# Mutations in a minibinder against an 8-oxo-dGTP diphosphatase

The target was 8-oxo-dGTP diphosphatase from Coriobacteriia.

Target sequence: MSDKNLHVAAAIIVRDGAVLAAQRSHGMKDGWELPGGKLEPGETSEDACRREIREELGLELGVLWPFTTVRHSYPEFGIEMDVFCAPVASDAEPQMLDHEALRWLGRDELLSVDWLPADLEVVRSLGLAWSDVFDSMHM

Starting minibinder: SKEKIEHFLEGLATLLKLYKVPKEKRKELIEDFEEAAKELDPGDEESIKEFGEKVIKKVEEKLPNIYSDPNLGELMADLEEQLDYLPYYLQ

Backbone model:
Amino acid sequence: MSDKNLHVAAAIIVRDGAVLAAQRSHGMKDGWELPGGKLEPGETSEDACRREIREELGLELGVLWPFTTVRHSYPEFGIEMDVFCAPVASDAEPQMLDHEALRWLGRDELLSVDWLPADLEVVRSLGLAWSDVFDSMHM
Amino acid sequence: SKEKIEHFLEGLATLLKLYKVPKEKRKELIEDFEEAAKELDPGDEESIKEFGEKVIKKVEEKLPNIYSDPNLGELMADLEEQLDYLPYYLQ
């Protein structure tokens, strides 16, 4: 039995009151996620978040607002995901460098895609905290 | 059960992504894993062993540098650990 945990950073990317969802691999049909990835040795979660979004979407993120940390267990490993809210300009154009599809979801659309388990927990929290999060980011 | 098998496969796919396997290779491997899983019977130890052997074989075929790249070697170790646990997970 393994106690392996992988440390991950992910972004709630917000544009004009909508959140970016990204569809992972073809073989996981409705496998949608908040974009992100594993921390490298010596990297902070914030730095990993910026690096991963640059690598996966071609975006340079500005201010990152800590939102939550969630944990999910797979059979012999877990993930600990530090999640940041990341507002972007109205003209931000994410590139599909690593995903099958991208969607911008408004508040009433947050559950319109099949989120991966860890991401679903985050999205539910975001839906409950929507007004607070958007007021904090002056959006 | 089908739900447990799907969750297990999702975990394998997550490992592939977190270890930076290129997108097209991830797609091919996930399709291979799903195909191998069609013959997986939770109540049949031999089918579970055969599934695990197919997964490892496909990873070796699609990632021929897996033993020379330390990052991919760590991926392989994690994949093998998942497969070793699978019989207990399916109980």

All structures and binding outcomes described here were predicted by computation, not measured.

## L15→F + E74→L

This candidate was expected to be a weaker binder than the starting design and had no reliable modelled pose. L15, in the binder's helix 1, had packed against target F77, while E74, in helix 4, had formed a salt bridge with target K4. Phenylalanine may have crowded the first site, and leucine cannot pair with a charge.

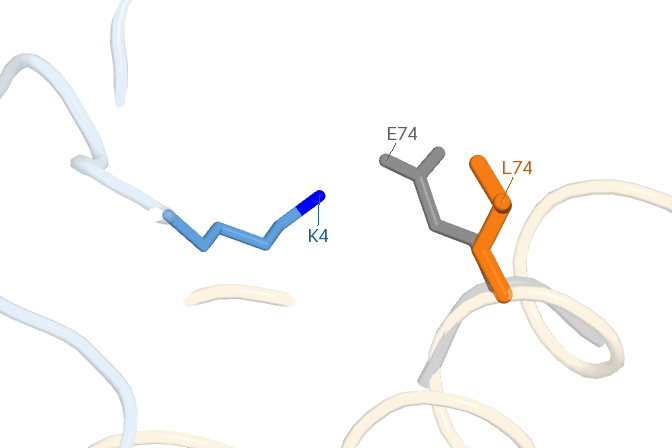
E74→L near target K4, overlaid on the earlier pose, with the old side chain gray, the new one orange and target residues blue. Only one of the repeated predictions is pictured each time, with dashes for its possible hydrogen bonds; the text goes by what most predictions agree on, which may be fewer bonds.

## R26→Q + Q82→L + Y85→K

These mutations were predicted to diminish binding sharply, leaving the binder's placement uncertain. R26, in helix 2, had engaged the charge and backbone of target D98. In helix 4, Q82 had hydrogen-bonded to the backbone of target E76, and Y85 had rested on target P75 and E76. Losing a charge, a polar side chain and a ring together obscured which mattered most.

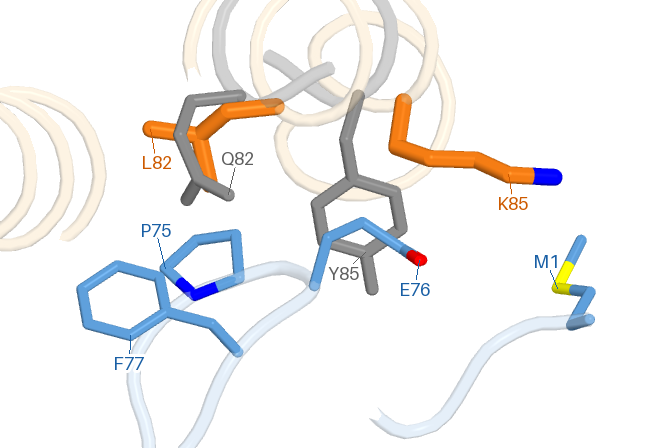
Q82→L and Y85→K with target P75, E76 and F77.

## A13→L + K20→S

A weaker binder was expected from this pair, and no dependable pose emerged. A13, in helix 1, had only grazed target R24. K20, in the following loop, had formed salt bridges with target E52 and E55, despite the nearby R51. Short, neutral serine probably forfeited that attraction, though the bulkier leucine may also have contributed.

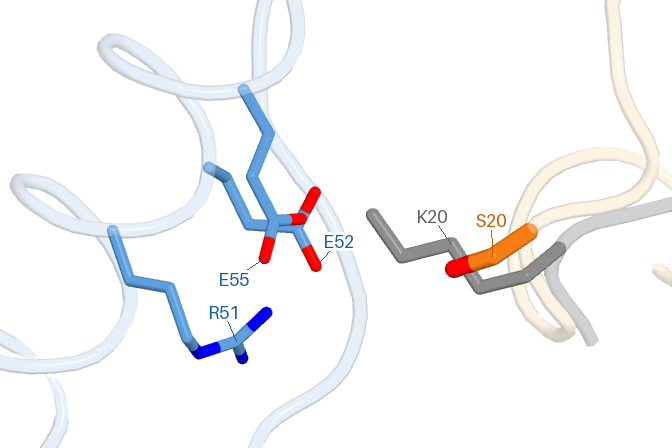
K20→S with target R51, E52 and E55.

## E81→D + Y85→H

This helix 4 candidate was predicted to stabilize the complex and became the best design so far. E81 had hydrogen-bonded to target S2 but lay near the like-charged target E76, which the shorter aspartate only brushed. H85 gave up tyrosine's packing on target P75 and gained a hydrogen bond to E76. Both mutations plausibly suited that acidic residue, even though binder E74 lost its salt bridge.

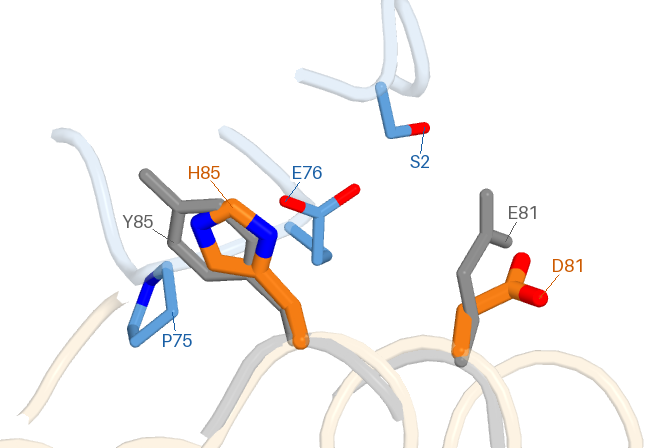
E81→D and Y85→H with target S2, P75 and E76.

## H7→L + K23→P + E31→K

Together these were predicted to destabilize the complex relative to the best design so far. In helix 1, L7 still packed on target Y74 but could not keep histidine's hydrogen bond to target H72. In helix 2, P23 stayed against target D98 but lost the hydrogen bond to the target's H99 backbone, and K31 abandoned a contact with target H26. Any of these losses could have been responsible.

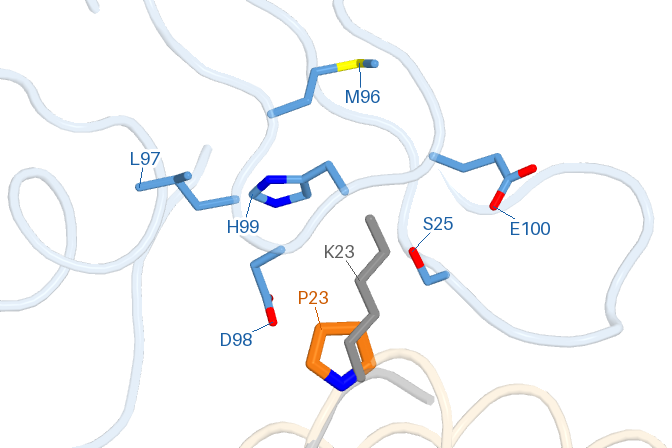
K23→P with target S25, D98, H99 and E100.

## A13→V + K23→R

This candidate was expected to be a weaker binder. V13 packed on target M28, whereas alanine had just reached target R24. R23 reproduced lysine's contacts with target D98 and H99, so the contacts did not explain the decline.

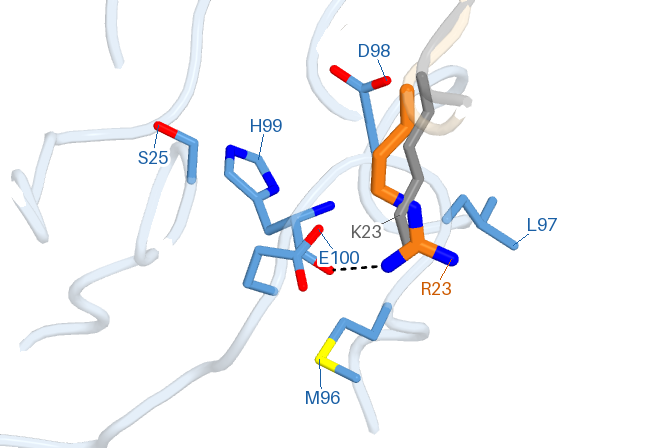
K23→R with target S25, D98, H99 and E100.

## Y19→D

On its own, this mutation was predicted to diminish binding greatly, and the binder could not be placed with confidence. Y19, at the end of helix 1, had packed against target K38. Although aspartate offered a complementary charge, the result suggested that the ring's broad surface mattered more, perhaps by covering the lysine's hydrocarbon stem.

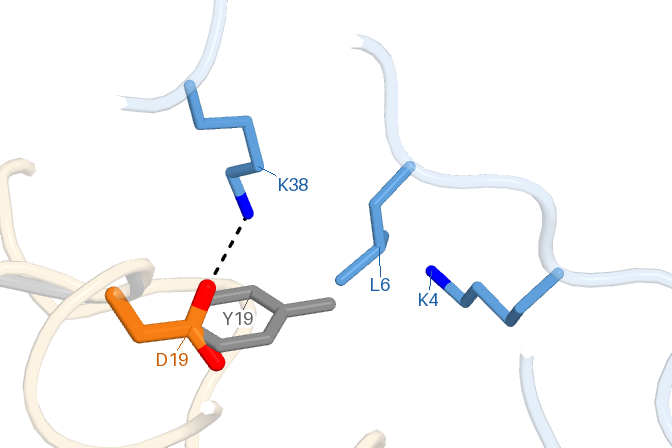
Y19→D with target K4, L6 and K38.

## G11→W

Tryptophan here was expected to make a much weaker binder, with no trustworthy pose. G11 lay in helix 1, in marginal contact with target Y74 and F77. Its lack of a side chain probably let the helix approach these rings, leaving no room for an indole.

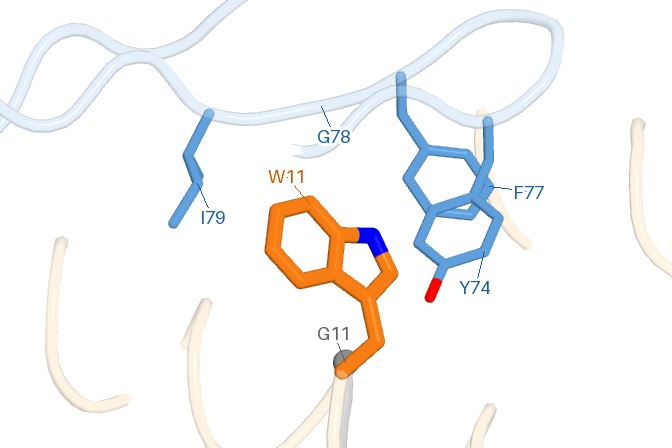
G11→W with target Y74, F77 and I79.

## K23→L

This single mutation was predicted to boost binding and was carried forward. Lysine had packed on target D98 and hydrogen-bonded to the target's H99 backbone. Leucine gave up that bond but packed against target S25, D98 and H99, and the salt bridge from binder E74 to target K4 returned. Despite the acidic surroundings, nonpolar packing appeared more useful here than positive charge.

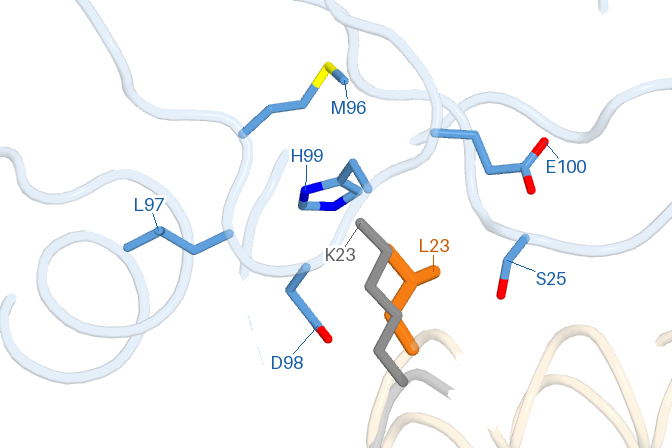
K23→L with target S25, D98, H99 and E100.

## H7→Y + L23→K + I30→M

Compared with the best design so far, this combination was predicted to destabilize the complex. Y7 kept the bond to target H72 and added contacts with the target's S73 backbone and P75. M30, in helix 2, packed on target H26, which isoleucine had only skimmed. However, binder E10 lost its hydrogen bond to target Y74, binder E74 lost its salt bridge, and K23 reversed the preceding favorable mutation, a likely part of the cost.

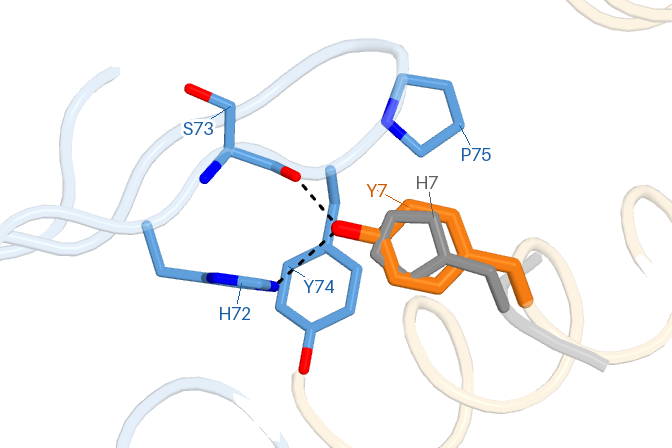
H7→Y with target H72, S73, Y74 and P75.

## L18→I

Even this conservative mutation was predicted to diminish binding. L18, in helix 1, had nestled among target L6, V8, G37 and K38. Isoleucine kept only L6 and K38, and neighboring binder Y19 lost its packing on K38. Branching closer to the backbone apparently fitted the pocket less well.

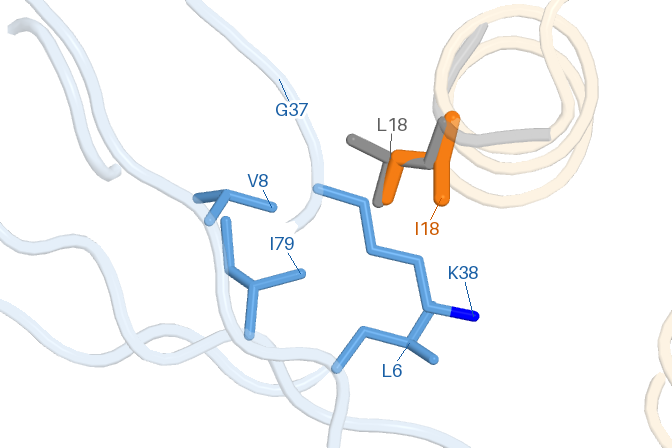
L18→I with target L6, V8, G37 and K38.

## L12→M + D78→K

The pair was expected to yield a stronger binder, and both mutations were kept. Position 12, in helix 1, made no persistent target contact before or after. In helix 4, K78 exchanged aspartate's salt bridge with target K4 for a hydrogen bond to the target's D3 backbone. Binder E74 also lost its salt bridge, and binder L18 its contact with target L6, so the contacts offered no clear reason for the gain.

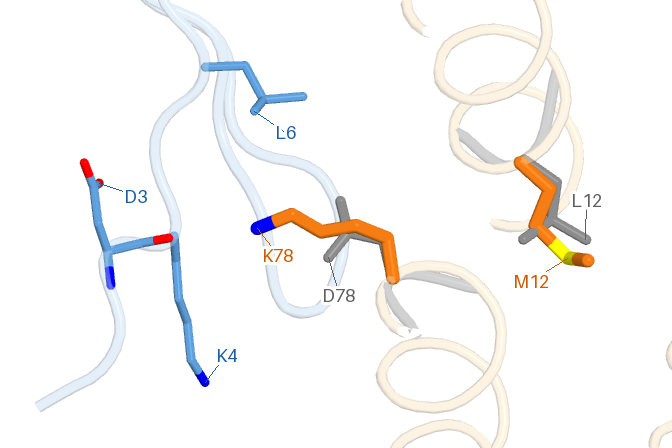
D78→K and L12→M with target D3, K4 and L6.

## E10→Q + L23→F + I30→V

This candidate was predicted to stabilize the complex and replaced the best design so far. Q10, in helix 1, lost glutamate's contacts with target Y74 but stayed against target L116 and P117. F23 extended the packing on target D98 and H99 to E100, and V30 settled on target M28. Binder F8 and L18 regained target P75 and L6, respectively, while binder H85 lost its hydrogen bond. Better nonpolar packing may have outweighed the lost polar contacts.

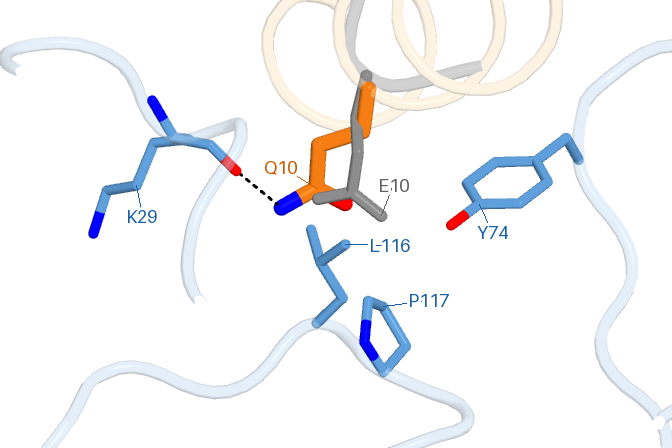
E10→Q with target Y74, L116 and P117.

## Q10→E + V30→M + H85→Y

These mutations were expected to give a weaker binder. E10 recovered its hydrogen bond to target Y74, and Y85 again covered target P75, but M30 lost valine's packing on target M28 and only grazed target H26 and G27. That loss was one possible cause, although each mutation also undid part of an earlier predicted gain.

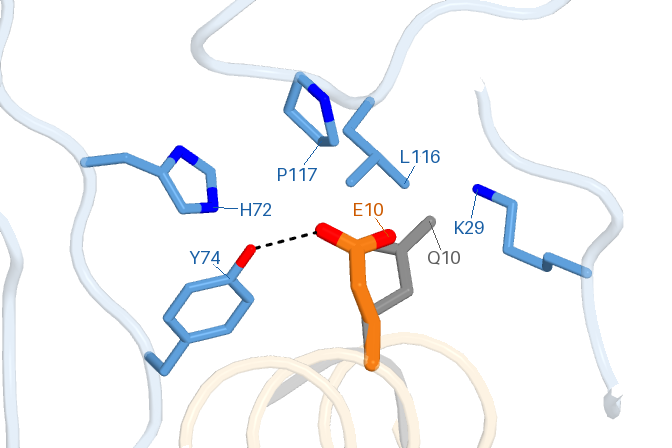
Q10→E with target H72, Y74, L116 and P117.

## G11→I + E34→F + Y89→W

A large destabilization of the complex was predicted, and the pose was unresolved. E34, in helix 2, had packed on target M28, and Y89, in helix 4, on target P75. Both grew larger, but the earlier result with tryptophan made crowding at position 11, beside target Y74 and F77, a likely contributor.

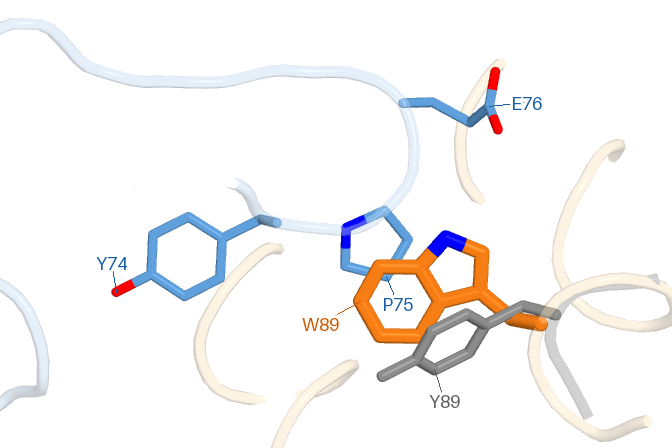
Y89→W with target Y74, P75 and E76, overlaid on the earlier pose.

## E80→K

This charge reversal in helix 4 was predicted to leave binding essentially unchanged and was not kept. Neither side chain made lasting contact with the target, which probably explained the indifference.

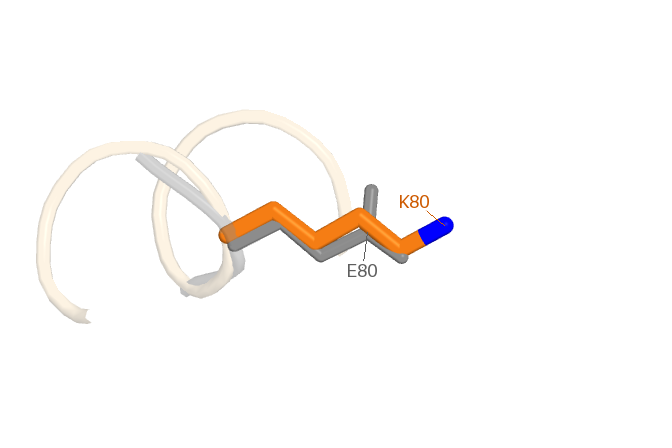
E80→K, with no target residue close enough to be drawn.

## The final design and the target's preferences

The best design overall carried E10→Q + L12→M + K23→F + I30→V + D78→K + E81→D + Y85→H. It was expected to be a much stronger binder than the starting design, and its interface was modelled with confidence.

Final sequence: SKEKIEHFLQGMATLLKLYKVPFEKRKELVEDFEEAAKELDPGDEESIKEFGEKVIKKVEEKLPNIYSDPNLGELMAKLEDQLDHLPYYLQ

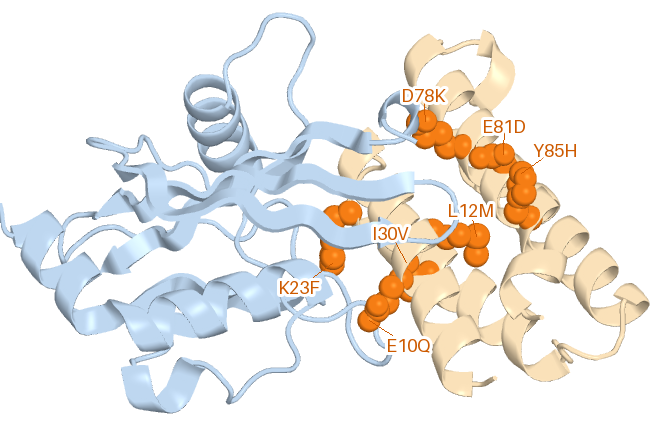
The final complex, with the target pale blue, the binder pale orange and side chains differing from the start as orange spheres.

The predictions favored a closely fitted helix 1, with the clearest evidence coming from single mutations: glycine at binder position 11 beside target Y74 and F77, leucine at 18 in the pocket of target L6, V8, G37 and K38, and tyrosine at 19 against target K38. In helix 2, they favored a hydrophobic residue at 23 over target D98 and H99. Glutamine at 10, valine at 30 on target M28, and aspartate at 81 and histidine at 85 near target E76 were supported only in combinations.

Positive side chains met the target's acidic patches in the final model: binder K17 paired with target E33, E56 and D98, binder K20 with target E52 and E55, binder R26 with target D98, and binder K27 with target E100. Binder H7, F8, T14, L15, Q82 and Y89 lined the target's H72–F77 segment. None of these residues was tested alone.

The predictions argued against bulk at binder position 11, isoleucine at 18, aspartate at 19 and a return to lysine at 23. They also cautioned against choosing mutations just to add hydrogen bonds or salt bridges, since several favored candidates gave these up.